User: Which surface of zebrafish small ubiquitin-related modifier 1 does this 64-residue minibinder cover?

Target: MSDTETKPSSDGGEKKDGEYIKLKVIGQDNSEIHFKVKMTTHLKKLKESYSQRQGVPVNSLRFLFEGQRITDNLTPKELGMEDEDVIEVYQEQTGG

Starting binder: NKLKKKALKIRKAIAYILKEIVEIIFREIINYLKKKGASKKEITDAYEIYIKIMAPLYDIMEEQ

The predicted pose of the binder on its target:
């Protein structure tokens, strides 16, 4: 077990503010992409990276954690996320 | 027409209620699975099902 980890791999260690956690991003098509992010980093880049890998505009997707919409400036810390937590992705609906 | 708009409001209200109920039930299911030491795959499988259930509810709630 490594000492205090701030950029964790699978080697383990204690988690602190500024540490990396792994988030699972799961879409309606059962896609599963993992991201390592700091507890204090805005989730904008995660949303953009996922959208890019899916080949769709980022504004065509909804990203939710436990029913809460993830806006660009929210951080894992503000959302109360922990290592291995799941972000849900849904298609945005426009019009009626 | 007035009747169609009323029906849409009722549909959205029902979808919202169902979403709230499913969220509560699913959170308890996930908590139980984690407490019993469910594997990462089992947790992921549960989320895959949940997302498929929730997707149409979110779609209805955003109509019009």
């Amino acid at each position: 077990m490594s000492d205090t980890e701030t950029k964790p791999s699978s080697d383990g260690g204690e988690k602190k503010d500024g540490e990396y956690i792994k988030l699972k991003v799961i879409g309606q098509d059962n896609s599963e992409i993992h991201f390592k992010v700091k507890m204090t980093t805005h989730l904008k880049k995660l949303k953009e990276s996922y959208s890019q890998r899916q080949g769709v505009p980022v504004n065509s997707l909804r990203f939710l954690f436990e029913g809460q919409r993830i806006t660009d400036n929210l951080t894992p810390k503000e959302l109360g996320m922990e290592d291995e937590d799941v972000i849900e992705v849904y298609q945005e609906q426009t019009g009626g | 027409n007035k009747l169609k708009k009323k029906a849409l409001k009722i549909r959205k209200a029902i979808a919202y209620i169902l979403k709230e109920i499913v969220e509560i039930i699913f959170r308890e299911i996930i908590n139980y699975l984690k407490k019993k030491g469910a594997s990462k795959k089992e947790i992921t499988d549960a989320y895959e099902i949940y997302i498929k259930i929730m997707a149409p509810l979110y779609d209805i709630m955003e109509e019009q």

Advisor: It lies across the target's beta sheet, mainly through its second helix. There the target's Ile26, Leu64, Val86 and Tyr90 offer nonpolar surface among charged residues such as Glu32, Arg62 and Glu88. All structures and outcomes here are computed predictions, with no experimental measurement behind them.

User: Taking the start as the working design, would leucine in place of both Met54 and Tyr58 make binding weaker or stronger?

Advisor: Much weaker, the prediction says. Both binder residues rest against the target's Tyr90, and Tyr58 also meets its Leu64. The mutant has no reliable placement. Nonpolar character alone seems insufficient, though either swap could be responsible.

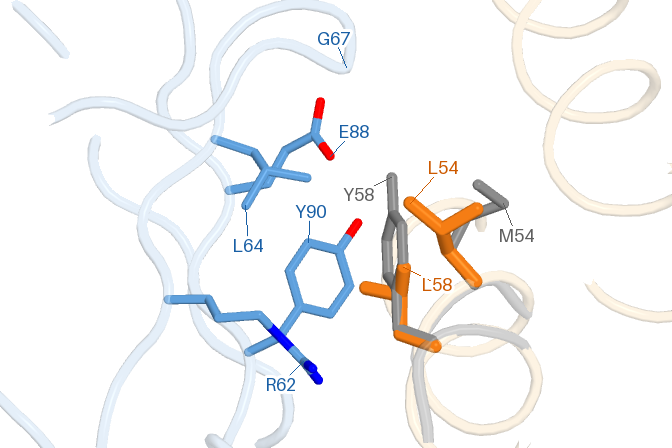
Leucine in place of Met54 and Tyr58, overlaid on the earlier pose, with old side chains gray, new ones orange and target residues, including Leu64 and Tyr90, blue. These views use one predicted model apiece and draw its polar contacts as dashes; the discussion ignores those that don't recur across predictions.

User: Say we put phenylalanine in place of Lys52 and glutamine in place of Glu63. Gain, loss, or no real change?

Advisor: A predicted loss. Lys52 hydrogen-bonds to the target's Asn30, whereas phenylalanine finds no lasting partner. Binder position 63, in a loop, makes no consistent contact either way, so the missing hydrogen bond is a plausible but unisolated cause.

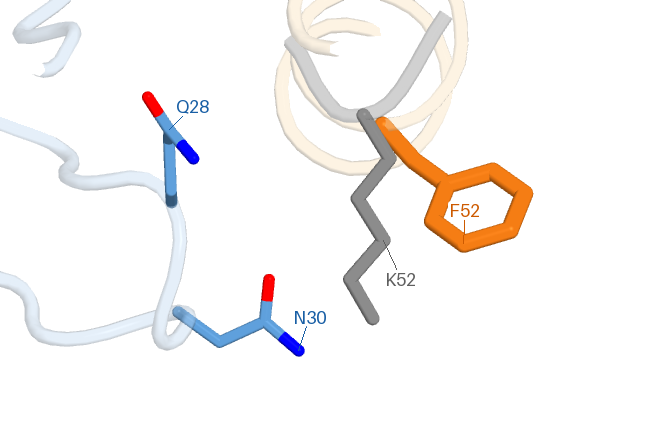
Phenylalanine in place of Lys52, near the target's Gln28 and Asn30.

User: How would threonine in place of Ile51, with lysine in place of Glu63, change the interaction?

Advisor: It is expected to weaken it greatly. Ile51 nestles among the target's Ile26, Gln28, Glu88 and Tyr90. Smaller, polar threonine may fill that space poorly, but the mutant's position is uncertain and the loop's charge reversal could contribute.

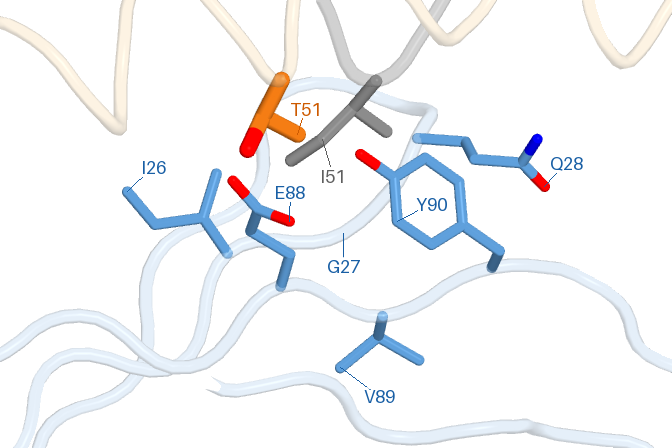
Threonine in place of Ile51, among the target's Ile26, Gln28, Glu88 and Tyr90.

User: Quick check on aspartate in place of both Glu48 and Ala55: gain, loss, or wash?

Advisor: A large computed loss. Glu48 touches the target's Asn30 near its negative Glu32, while Ala55 sits against its Gln28 and Tyr90. No dependable pose emerges. The swaps may preserve one repulsion while pressing another negative charge against an aromatic ring.

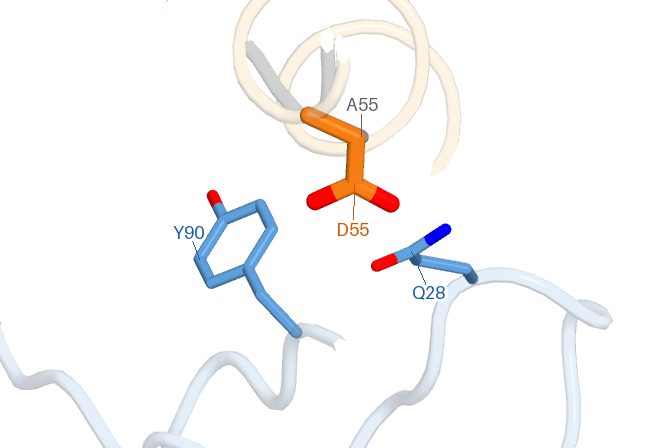
Aspartate in place of Ala55, overlaid on the earlier pose beside the target's Gln28 and Tyr90.

User: Does tyrosine in place of Glu62 tend to improve or spoil binding?

Advisor: It is predicted to spoil it. The binder's Glu62 forms a salt bridge with the target's Arg62 and a hydrogen bond to its Gln93 backbone, despite lying near its Glu92. The mutant's contacts are unresolved, but losing the charge pair probably costs more than easing that repulsion saves.

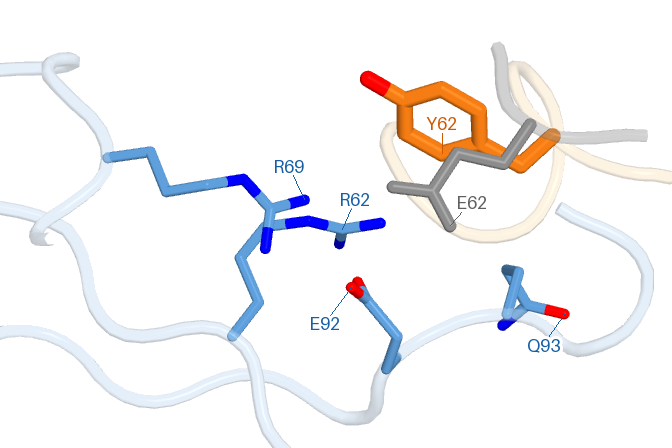
Tyrosine in place of Glu62, with the target's Arg62, Arg69, Glu92 and Gln93.

User: Would the mutant with threonine in place of Tyr58 bind more weakly or more strongly?

Advisor: Far more weakly, by prediction, and with no settled pose. This lone swap shows that binder position 58 matters. Threonine is presumably too short to span the target's Leu64 and Tyr90 as a broad ring does.

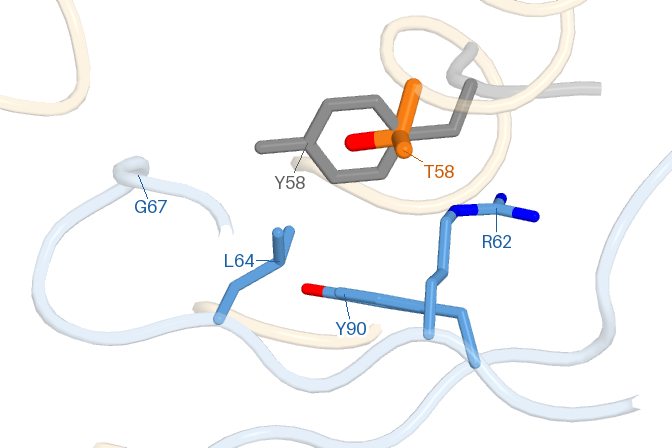
Threonine in place of Tyr58, near the target's Leu64 and Tyr90.

User: Suppose we use serine in place of Glu48 and aspartate in place of Ala55. Gain, loss, or little change?

Advisor: A modelled loss, and the binder sits differently. Serine gives up the contact with the target's Asn30. Asp55 leaves alanine's site on the target's Gln28 and Tyr90 to pair with its Arg62 and Arg69, near its Glu92. Those new salt bridges apparently do not make up for the original arrangement.

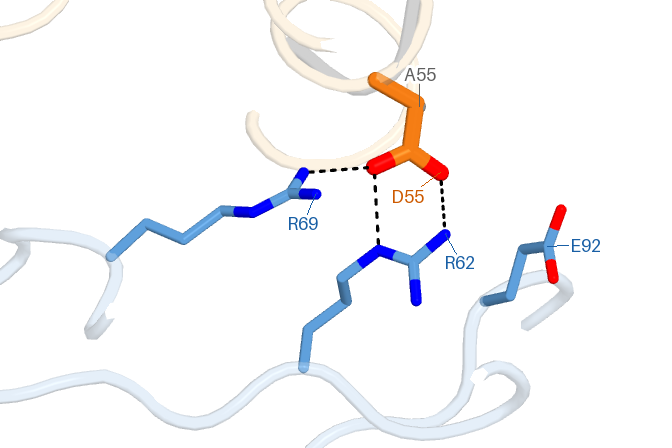
Aspartate in place of Ala55 near the target's Arg62, Arg69 and Glu92, with the old binder overlaid on the new pose.

User: What would tryptophan in place of Tyr47 and aspartate in place of Ile51 do to the interaction?

Advisor: They are predicted to weaken it sharply. Tyr47 lies over the target's Val86 and Glu88, next to Ile51's partly nonpolar site. Burying aspartate could be costly, and tryptophan could crowd its neighbours. Without a trustworthy pose, both remain guesses.

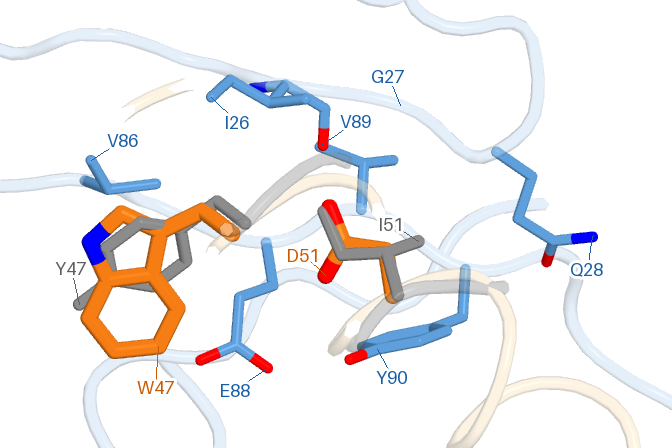
Tryptophan in place of Tyr47 and aspartate in place of Ile51, overlaid on the earlier pose by the target's Ile26, Val86, Glu88 and Tyr90.

User: Histidine in place of Arg27, arginine in place of Lys52: gain, loss, or wash?

Advisor: A loss, as computed. Arg27, on the binder's first helix, hydrogen-bonds to the backbone of the target's Glu66; histidine holds no such contact. Arg52 keeps lysine's charge but only grazes the target's Gln28 and Asn30. Either lost hydrogen bond could matter.

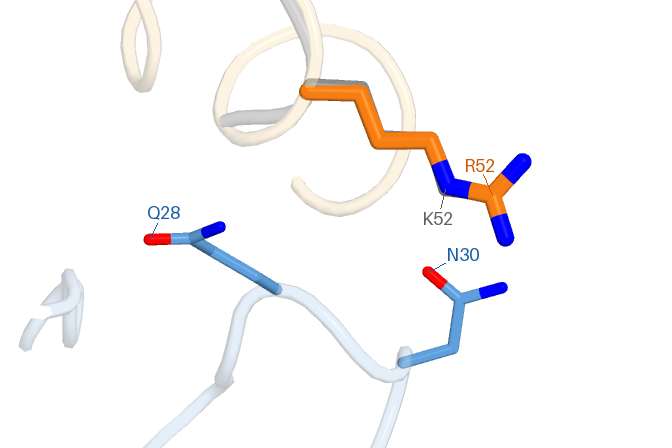
Arginine in place of Lys52, beside the target's Gln28 and Asn30.

User: Is binding improved or spoiled by leucine in place of Asp59 and histidine in place of Glu63?

Advisor: Badly spoiled, in the prediction. Asp59 pairs with the target's Arg62, which leucine cannot do, while Glu63 has no regular partner. Removing both acids may make this end of the binder less complementary, though the mutant cannot be placed with confidence.

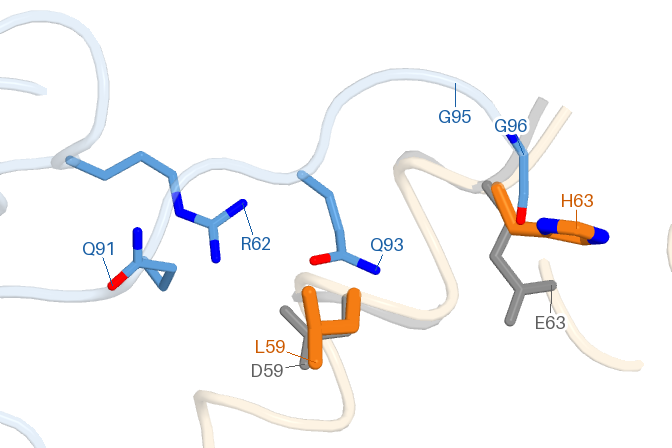
Leucine in place of Asp59 and histidine in place of Glu63, overlaid on the earlier pose near the target's Arg62, Gln93 and Gly95.

User: Weaker or stronger with aspartate in place of Tyr47 and asparagine in place of Tyr50?

Advisor: Much weaker is the expectation, with no clear docking position. Both tyrosines lean on the target's Glu88, and Tyr47 also covers its Val86. The shorter replacements probably cover less, and aspartate would bring like charges together.

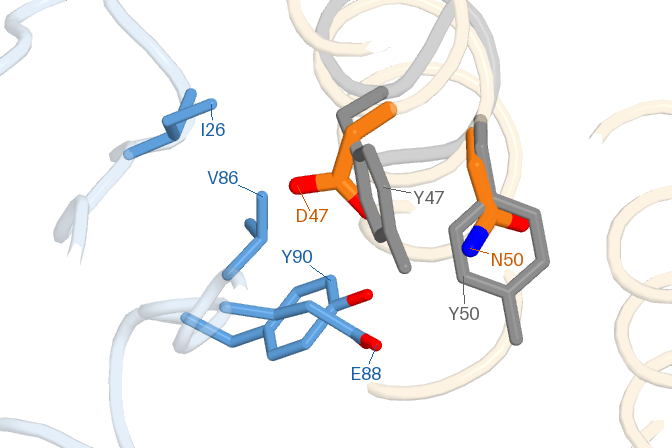
Aspartate in place of Tyr47 and asparagine in place of Tyr50, overlaid on the earlier pose by the target's Val86 and Glu88.

User: Say we introduce lysine in place of Tyr47 and phenylalanine in place of Ala55. Gain, loss, or neither?

Advisor: A large predicted loss. One swap removes the ring over the target's Val86 and Glu88; the other adds a ring by its Gln28 and Tyr90. The resulting pose is unreliable, and this pair cannot establish that binder position 55 must stay small.

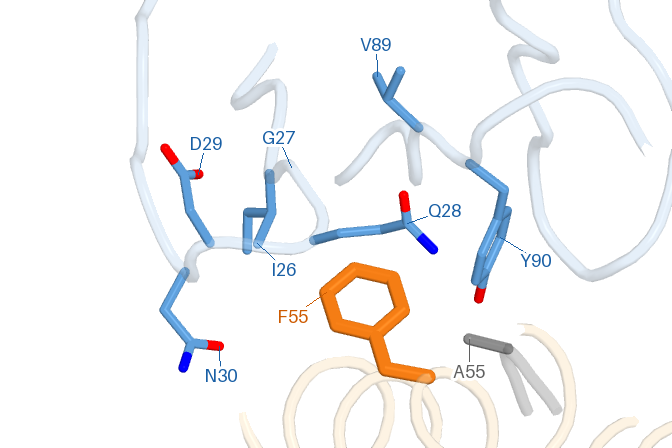
Phenylalanine in place of Ala55, near the target's Gln28 and Tyr90.

User: How would arginine in place of Tyr50 and tryptophan in place of Tyr58 affect binding?

Advisor: Predicted binding stays about the same. Arg50 keeps contact with the target's Glu88 and adds a salt bridge to it. Trp58 covers the target's Leu64 and Tyr90 and reaches its Gly67. Elsewhere, the binder's Lys40 loses its salt bridge to the target's Glu84, perhaps offsetting those additions. The start remains the working design.

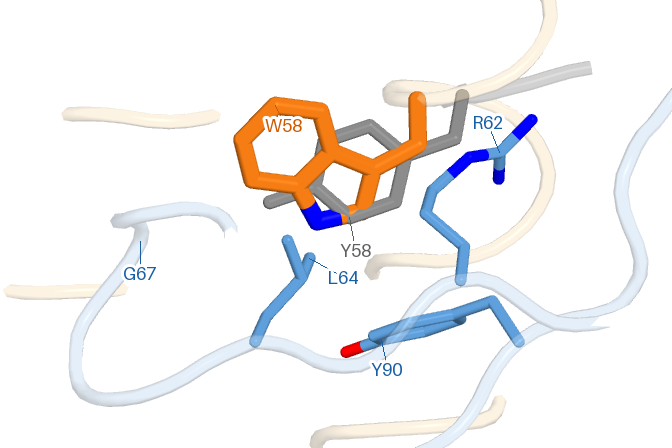
Tryptophan in place of Tyr58, with the target's Leu64, Gly67 and Tyr90.

User: A check on phenylalanine in place of Ile51 and aspartate in place of Glu62: gain, loss, or wash?

Advisor: A heavy computed loss, leaving the pose undetermined. A rigid ring may fit poorly into isoleucine's space between the target's Ile26 and Tyr90. Aspartate retains the charge that pairs with the target's Arg62, with less reach. This mutant does not separate the two effects.

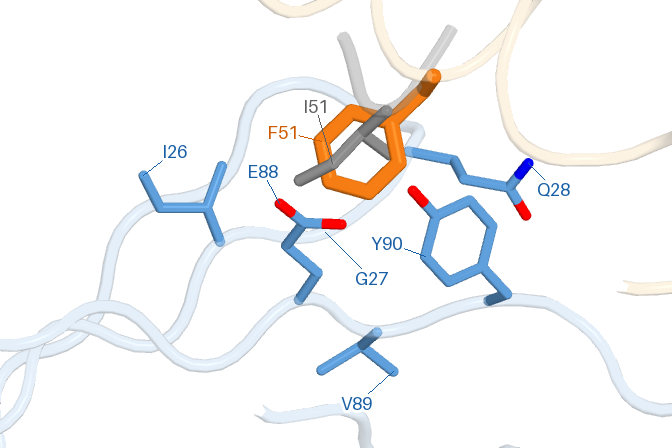
Phenylalanine in place of Ile51, among the target's Ile26, Gln28, Glu88 and Tyr90.

User: Does lysine in place of Glu48 tend to help or harm binding?

Advisor: It is predicted to help greatly. Lysine keeps the contact with the target's Asn30 and forms a salt bridge with its Glu32, where glutamate presents a like charge. Turning repulsion into attraction probably explains the gain. This mutant becomes the working design.

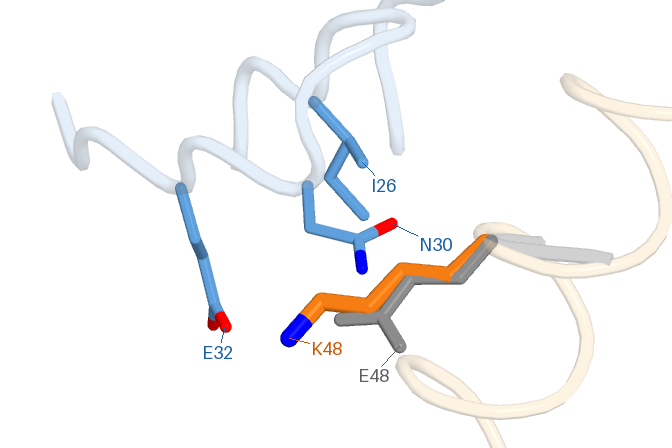
Lysine in place of Glu48, near the target's Ile26, Asn30 and Glu32.

User: Would leucine in place of Ile29 and aspartate in place of Glu62 make that design bind more weakly or more strongly?

Advisor: More strongly, as modelled. Neither residue at binder position 29 steadily touches the target. Glu62 in this design pairs with the target's Arg62 and Arg69; aspartate keeps only the Arg62 bridge, stays near its Glu92 and rests against its Gln93. These contacts do not clearly explain the gain. Both swaps join the working design, which makes phenylalanine the likelier culprit in the earlier pairing with Asp62.

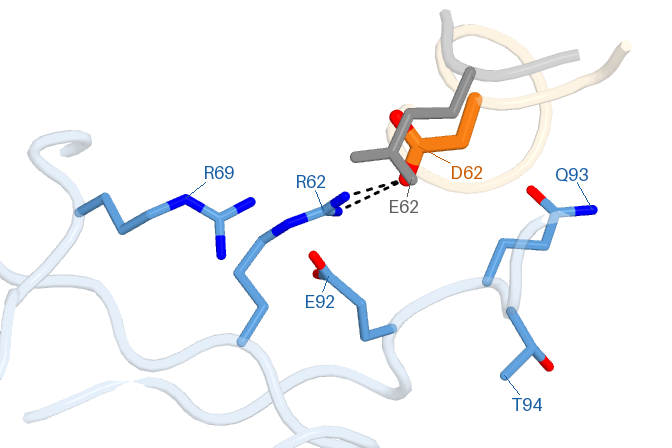
Aspartate in place of Glu62, with the target's Arg62, Arg69, Glu92 and Gln93.

User: Say we add lysine in place of Tyr50 and tyrosine in place of Ala55. Gain, loss, or no real change?

Advisor: A predicted gain, and both swaps are kept. Lys50 still lies against the target's Glu88 and now forms a salt bridge with it. Tyr55 meets the target's Gln28 and Tyr90 as alanine does, plausibly over more surface. Neither earns the credit alone, and the gain comes despite the binder's Glu23 now lying near the target's Glu88.

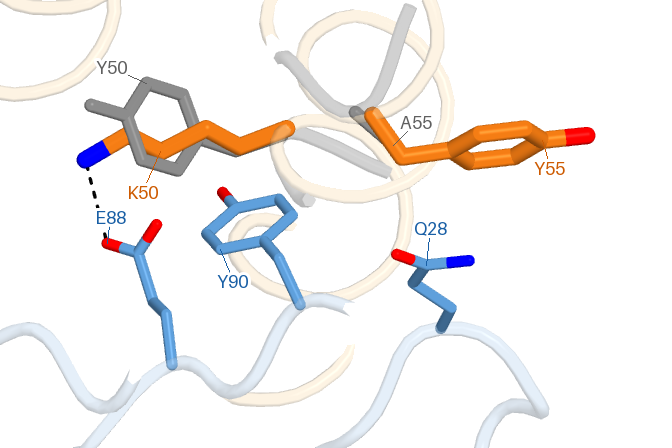
Lysine in place of Tyr50 and tyrosine in place of Ala55, beside the target's Gln28, Glu88 and Tyr90.

User: Which design is best overall?

Advisor: The one carrying Leu29, Lys48, Lys50, Tyr55 and Asp62. It has a confidently modelled interface and is predicted to bind far better than the start.

Its sequence: NKLKKKALKIRKAIAYILKEIVEIIFRELINYLKKKGASKKEITDAYKIKIKIMYPLYDIMDEQ

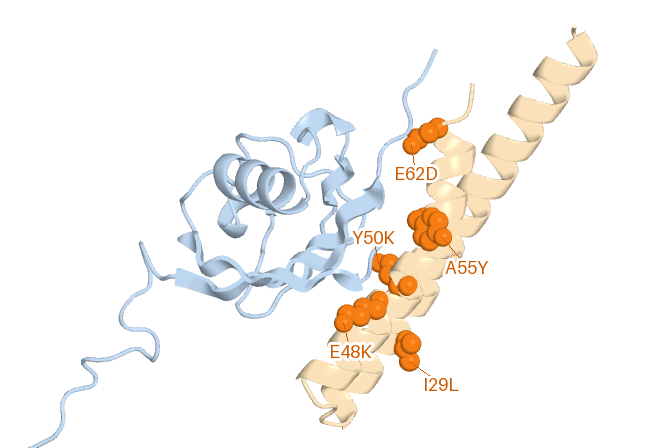
The whole final complex, with the target pale blue, the binder pale orange and side chains that differ from the start as orange spheres.

User: What does this target want from a binder?

Advisor: The predictions favor a helix that covers the sheet's nonpolar patches. In the binder, that means Tyr47 over the target's Val86, Ile51 between its Ile26 and Tyr90, and an aromatic ring at 58 over its Leu64 and Tyr90. The binder's Met54 adds to that cover, and position 55 has room for tyrosine.

Around this core they favor matched charges. The clearest case is lysine at binder position 48, facing the target's Glu32. A positive side chain at 50 suits the target's Glu88, and an acid at 62 suits its Arg62.

They disfavor an acid at binder position 48, a small residue at 58 and tyrosine at 62. Paired swaps also caution, less decisively, against aspartate at 55 and against replacing the binder's Arg27, Tyr47, Ile51, Lys52 or Asp59.